# Minibinder edits against an SCP-2 sterol transfer family protein

The target is an SCP-2 sterol transfer family protein from Bacteroidota.

Target sequence: MSEITEIEKPSEILKTVDEVIASMQYRFHPENCTNLKAIYQWQLKNPDRNFYISIDCGTFQITEGEHPSPNVTVETDTEVYLKLVNGQMKDVIAVVTGKLRVRGSISTAQKLNRIFI

Starting binder: SEEAEEEFEELVDEFEELARENGGNPWVDAVRAQRGGPEEEEFESEEALEVGRRYKSIFDRMRAVLAQ

Predicted structure:
Amino acid sequence: MSEITEIEKPSEILKTVDEVIASMQYRFHPENCTNLKAIYQWQLKNPDRNFYISIDCGTFQITEGEHPSPNVTVETDTEVYLKLVNGQMKDVIAVVTGKLRVRGSISTAQKLNRIFI
Amino acid sequence: SEEAEEEFEELVDEFEELARENGGNPWVDAVRAQRGGPEEEEFESEEALEVGRRYKSIFDRMRAVLAQ
């Protein structure tokens, strides 16, 4: 009777990008980025919204717009982004169908998994 | 087809299970697979490299089903 993994977000659906951004402070793990300086750029479409997350040795800041030289850029439709954050679409499906595109450093992108949980 | 949909769902489950077993995040492992899979310089051990090859194998099979 093991509960191995259940992706479950039925009680807290984030309806807007602003709500997702506001939630990041509650999911942030500074202990997992004490030696990292990185820029993670999001380019959302339909509706268009660009913002980037700046990680600076255990801190983060979110800025509207585009950074001139991000380490990682994530491109996706806003609807897809919200579905992914809410657990309504599996990540591998978004990638294999071309709905989520990632450019830049894979190793840097991988670090994001432990920074915002 | 119904058979293709079932095969695709089984491959997705296999990918997700591999991710859970190896502490990976499925989106990053999927992106790596999309870019041609792991490179030897990227991993410090044969075991980690072999896991990366398994991700790519599953991912390529998913693409093949989608192309039907």

All structures and changes in binding described here are computed predictions, not measurements.

## Valine 12 to isoleucine, arginine 20 to isoleucine, leucine 66 to glutamate

With these edits, the binder ranks far lower than the starting design. Beforehand, its Val12 rests against target Lys90 and Ile93, Leu66 covers target Val96, and Arg20 only grazes target Ile4. The variant has no reliable modelled pose. A charge beside nonpolar Val96 is a plausible cost, although this step cannot separate the edits.

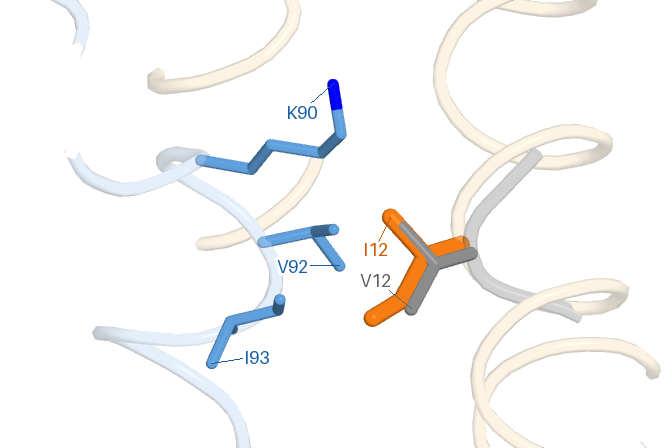
Valine 12 to isoleucine, overlaid on the earlier design's pose near target Lys90, Val92 and Ile93, with the old side chain gray, the new one orange and target residues blue. Dashes in these pictures mark polar contacts in a single prediction; only those that persist from model to model count as bonds in the text.

## Asparagine 25 to serine, tyrosine 55 to leucine

The predicted effect is positive, and this becomes the best design so far. In a binder loop, the smaller Ser25 keeps the hydrogen bond that asparagine makes to target Asn113 but gives up the accompanying packing. Position 55, in helix 3, stays clear of the target. The contacts do not explain the gain.

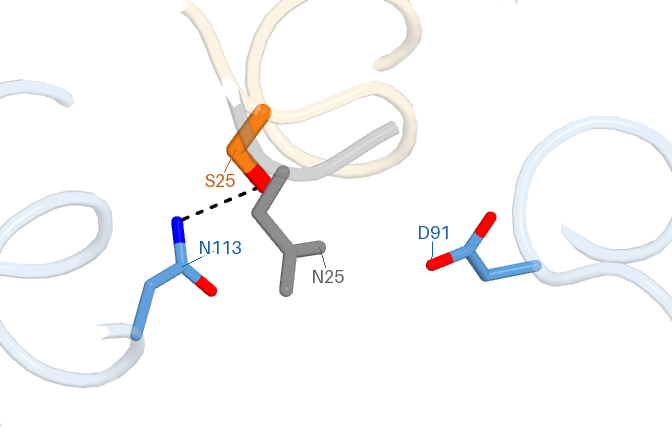
Asparagine 25 to serine, with target Asp91 and Asn113.

## Aspartate 13 to threonine, phenylalanine 15 to isoleucine, alanine 30 to valine

This variant comes out far behind in the prediction and cannot be placed with confidence. In the best design so far, Asp13 forms a salt bridge with target Lys90, Phe15 and Ala30 both meet target Val92, and Ala30 also touches target Val95. Branched replacements may fit this shared nonpolar patch poorly.

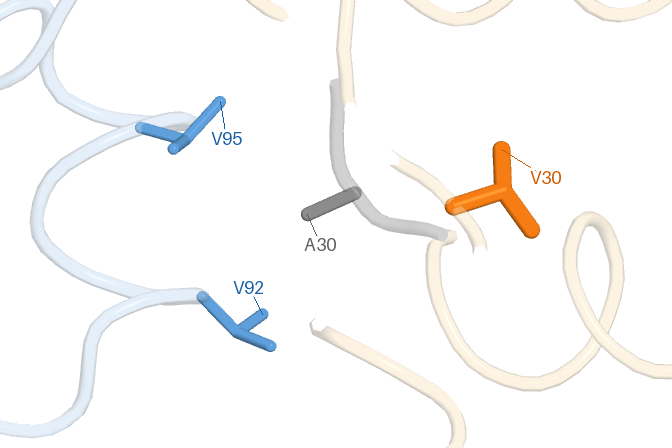
Alanine 30 to valine, with target Val92 and Val95.

## Phenylalanine 15 to tyrosine, arginine 63 to aspartate

The pair ranks far lower, with no dependable pose. The original Phe15 lies against target Val92, and Arg63 against target Val96. Tyrosine adds a hydroxyl that may lack a partner there, while aspartate is short, charged and poor at supporting a helix. Either could be responsible.

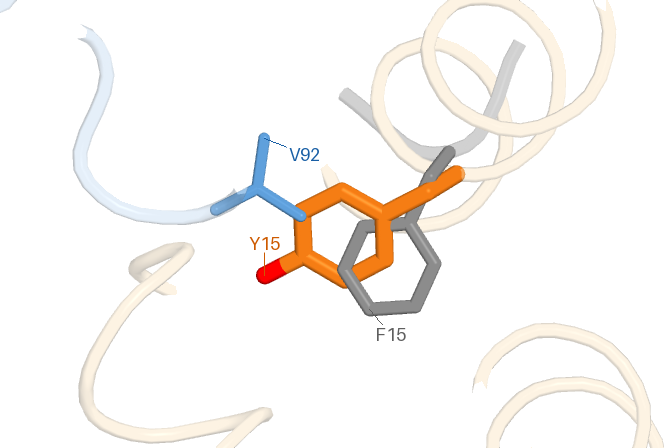
Phenylalanine 15 to tyrosine, with target Val92.

## Aspartate 13 to alanine, serine 25 to alanine

The prediction is essentially unchanged, and neither edit is kept. Ala13 loses the salt bridge to target Lys90, and Ala25 replaces the hydrogen bond to target Asn113 with simple packing. Both polar interactions therefore appear dispensable in this design.

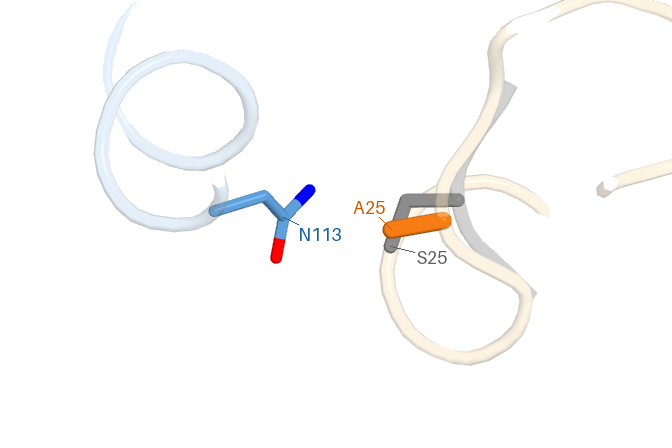
Serine 25 to alanine, with target Asn113.

## Phenylalanine 15 to aspartate, glutamate 16 to lysine, valine 28 to serine

The predicted effect is strongly negative, and the pose becomes uncertain. The edits remove Phe15 from target Val92, reverse the charge that pairs Glu16 with target Lys90, and shrink Val28, which leans on target Gln110. Every variant replacing Phe15 has fared badly, suggesting that its ring matters, though it never changes alone.

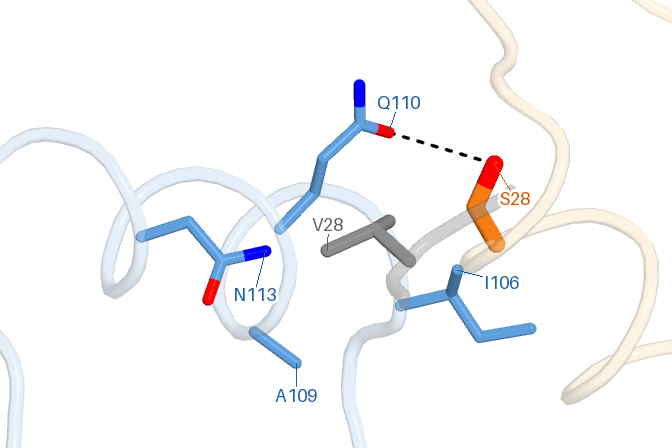
Valine 28 to serine, with target Ile106, Ala109, Gln110 and Asn113.

## Valine 28 to proline, arginine 35 to glycine

Together these rank far lower. Pro28 still meets target Gln110 and adds Ile106, but Gly35 gives up the arginine's hydrogen bonds to the backbone of target Val102 and Gly104, along with its packing against Ile106. Binder Trp27 also loses target Asn113, and Gln34 its bond to target Val95. Proline and glycine both tend to destabilize helices, which could explain this wider loosening of helix 2.

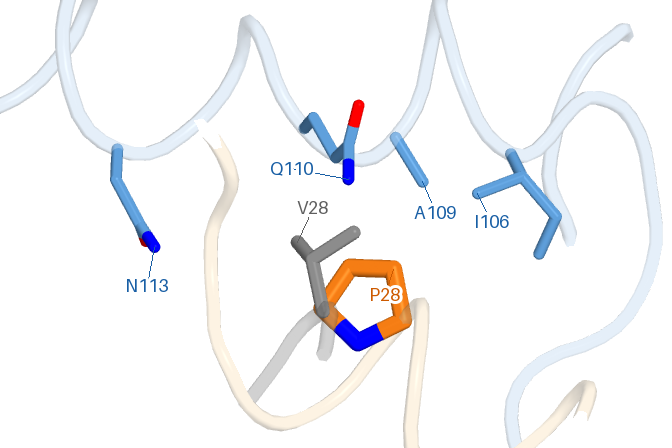
Valine 28 to proline, with target Ile106, Ala109, Gln110 and Asn113.

## Glutamate 16 to isoleucine, glutamine 34 to glutamate, arginine 35 to glutamate

The design comes out behind in the prediction. Ile16 touches target Lys90 and Val92 but cannot keep the salt bridge to Lys90. Glu34 and Glu35 barely reach the target and lose the bonds to its backbone at Val95, Val102 and Gly104. Backbone carbonyls need hydrogen-bond donors, which glutamine and arginine supply and charged glutamate does not, so this is a likely cost.

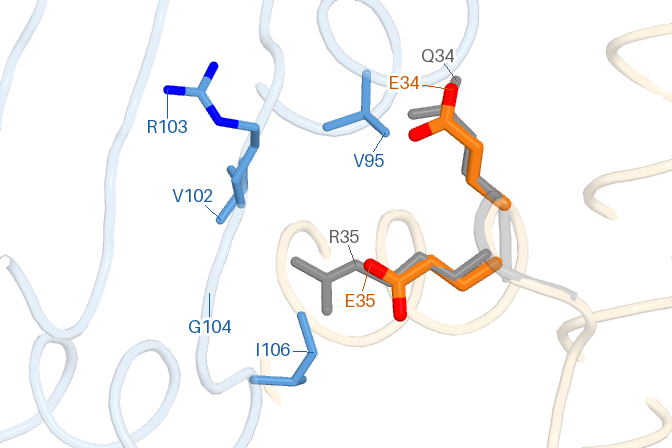
Arginine 35 to glutamate and glutamine 34 to glutamate, with target Val95, Val102, Arg103, Gly104 and Ile106.

## Aspartate 29 to tyrosine, arginine 32 to leucine, glutamate 42 to aspartate

This combination ranks lower. Leu32 only brushes target Ile106, which the longer arginine lies against, although binder Val31 gains contact there. Position 29 remains off the interface, and loop position 42 loses a marginal touch with Ile106. The contact changes are small and explain the decline only weakly.

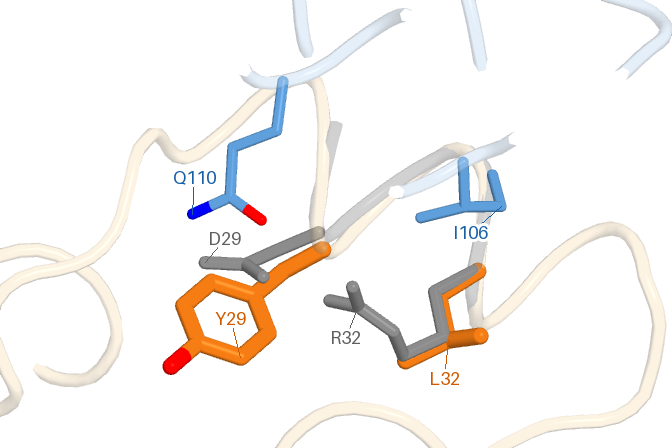
Arginine 32 to leucine and aspartate 29 to tyrosine, with target Ile106 and Gln110.

## Serine 25 to aspartate, arginine 32 to leucine, arginine 35 to glutamate

Here the predicted effect is large and negative. Asp25 retains the bond to target Asn113, and Leu32 this time stays against target Ile106. The clearest loss is at position 35, where glutamate again abandons Ile106 and the backbone bonds to target Val102 and Gly104. The recurring pattern points to Arg35 as an anchor.

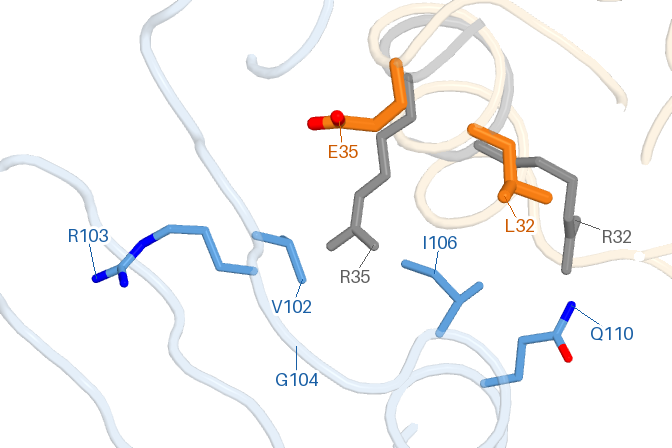
Arginine 35 to glutamate and arginine 32 to leucine, with target Val102, Arg103, Gly104, Ile106 and Gln110.

## Phenylalanine 8 to tyrosine, aspartate 13 to alanine, arginine 32 to lysine

The prediction puts this variant far behind. Tyr8 keeps target Ile93 but loses Val96, and binder Phe59 slips off target Val95, despite new contacts from Val31 and Met62. Lys32 preserves the contact with target Ile106. Ala13 again forfeits its salt bridge, which was tolerated earlier, so the added hydroxyl in a nonpolar patch is the likelier cause.

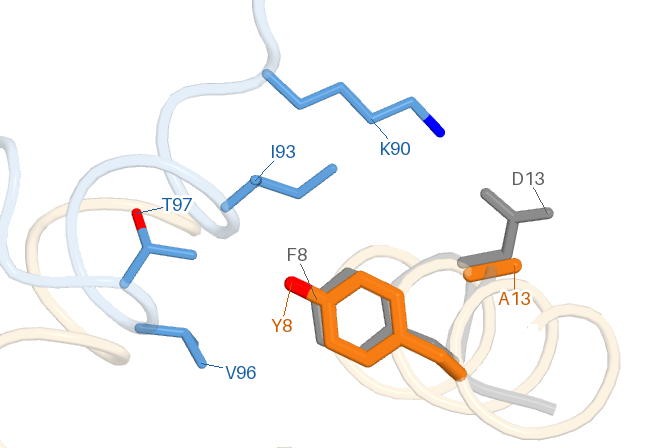
Phenylalanine 8 to tyrosine and aspartate 13 to alanine, with target Lys90, Ile93, Val96 and Thr97.

## Valine 28 to isoleucine, valine 31 to isoleucine, glutamine 34 to arginine

The variant ranks higher and is carried forward. Ile28 reaches target Ala109 as well as Gln110, while Ile31 keeps target Val95 and Val102. Arg34 lies along Val95 and extends the backbone hydrogen bonding from that residue to target Val96. Binder Met62 and Arg63 also gain interactions with Val96, though Phe59 leaves Val95. Fuller packing and a longer donor plausibly both help.

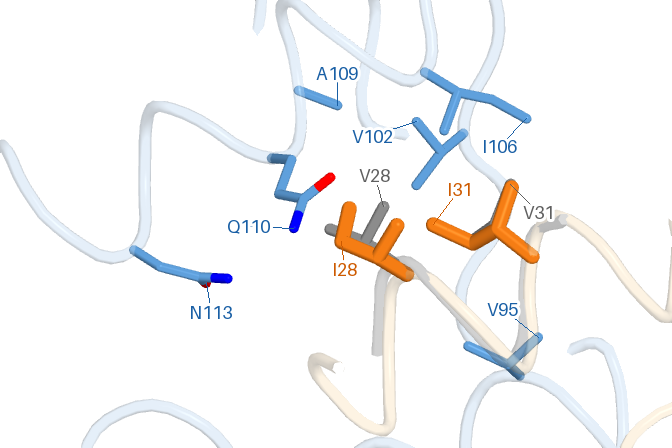
Valine 28 to isoleucine and valine 31 to isoleucine, with target Val95, Val102, Ile106, Ala109, Gln110 and Asn113.

## Leucine 18 to tyrosine, tryptophan 27 to proline, arginine 63 to glutamine

The predicted effect is neutral, and the edits are dropped. Pro27 keeps target Asp91 but loses the tryptophan's contacts with Ala109 and Asn113, including a hydrogen bond. Gln63 still bonds to the backbone of target Val96, and position 18 remains away from the target. Binder Ala30 and Phe59 gain target Val92 and Val95, respectively, perhaps offsetting the missing ring.

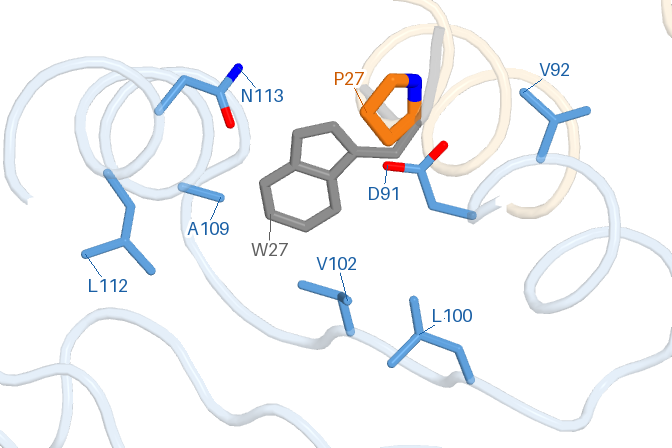
Tryptophan 27 to proline, with target Asp91, Val92, Leu100, Val102, Ala109, Leu112 and Asn113.

## Phenylalanine 8 to aspartate, phenylalanine 59 to valine, leucine 66 to methionine

These edits rank far lower and leave no trustworthy pose. All three original side chains gather around target Val96, with Phe8 also touching target Ile93 and Leu66 target Thr97. Exchanging the aromatic rings for a charge and a small side chain probably dismantles this hydrophobic cluster.

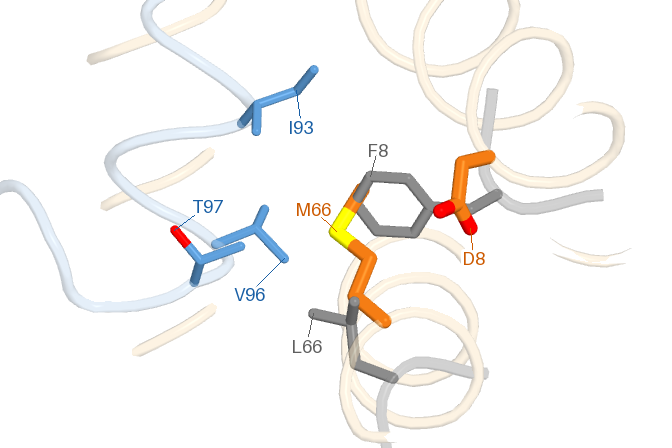
Leucine 66 to methionine and phenylalanine 8 to aspartate, with target Ile93, Val96 and Thr97.

## Glutamate 16 to lysine, arginine 34 to tyrosine

The pair comes out behind in the prediction. Lys16 touches target Val92 and removes a like-charge pairing with Asp91, but sacrifices the salt bridge to Lys90. Tyr34 still lies against target Val95, without the bonds to the Val95 and Val96 backbone. Either polar loss could account for the result.

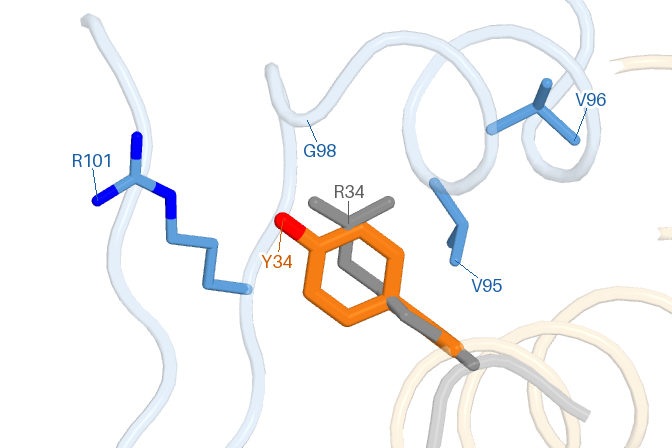
Arginine 34 to tyrosine, with target Val95, Val96, Gly98 and Arg101.

## Serine 25 to asparagine, alanine 30 to serine

The predicted effect is negative. The restored Asn25 touches target Asn113 without a hydrogen bond, while Ser30 puts a hydroxyl against nonpolar target Val92 and Val95. Binder Ile31 and Met62 each lose packing, and Phe59 gains some. Since alanine lacked the bond at position 25 without evident cost, the polar Ser30 or asparagine's bulk seems a better explanation.

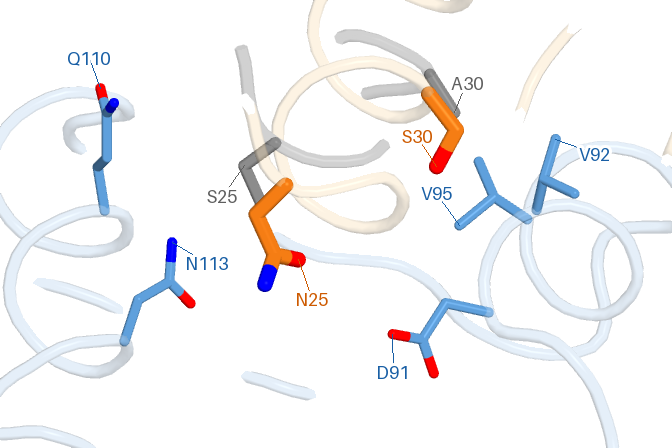
Alanine 30 to serine and serine 25 to asparagine, with target Asp91, Val92, Val95, Gln110 and Asn113.

## Alanine 4 to leucine, tryptophan 27 to leucine, arginine 63 to glutamate

This set ranks higher and becomes the best design so far. Leu27 retains only target Asp91, Glu63 loses the backbone bond to target Val96 and scarcely reaches it, and Leu4 makes no lasting target contact. As in the Pro27 variant, binder Ala30 gains target Val92 and Phe59 gains Val95, while here Ile31 and Met62 lose some packing. The binder may seat better without the bulky tryptophan, but the contacts do not clearly explain the improvement.

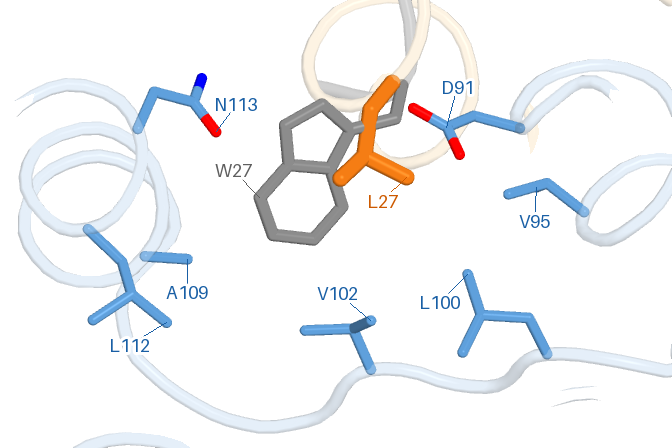
Tryptophan 27 to leucine, with target Asp91, Val95, Leu100, Val102, Ala109, Leu112 and Asn113.

## Isoleucine 28 to leucine, glutamate 63 to valine

The variant ranks lower. Leu28 meets the same target residues, Ala109 and Gln110, Val63 remains at the fringe of target Val96, and binder Ile31 gains target Ile106. No lost contact accounts for the decline, though side-chain shape or valine's weaker helix preference may matter.

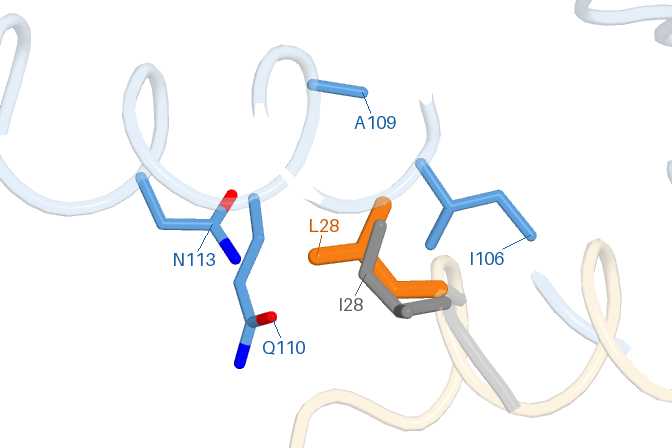
Isoleucine 28 to leucine, with target Ile106, Ala109, Gln110 and Asn113.

## The final design and what the target wants

The overall best design carries Leu4, Ser25, Leu27, Ile28, Ile31, Arg34, Leu55 and Glu63. It ranks far higher than the start, and its predicted interface is confident.

Final binder: SEELEEEFEELVDEFEELARENGGSPLIDAIRARRGGPEEEEFESEEALEVGRRLKSIFDRMEAVLAQ

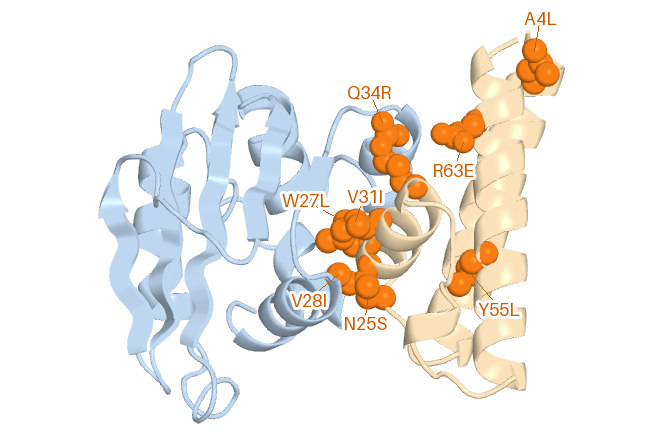
The final complex, with the target pale blue, the binder pale orange and side chains that differ from the start as orange spheres.

The predictions favor a nonpolar face over target Val92, Ile93, Val95 and Val96: phenylalanines at binder positions 8, 15 and 59, supported by Val12, Met62, Leu66 and a small Ala30. On helix 2, they favor isoleucines at 28 and 31, a long side chain at 32 against target Ile106, and arginines at 34 and 35 donating hydrogen bonds to the target backbone. Glu16 paired with target Lys90 also appears worth keeping, whereas binder positions 13, 25, 27 and 63 allow some variation.

Because the edits come in groups, these assignments remain inferences. The predictions argue against hydroxyls or charges in the nonpolar cluster, glutamate at 34 or 35, and helix-breaking residues within the body of helix 2.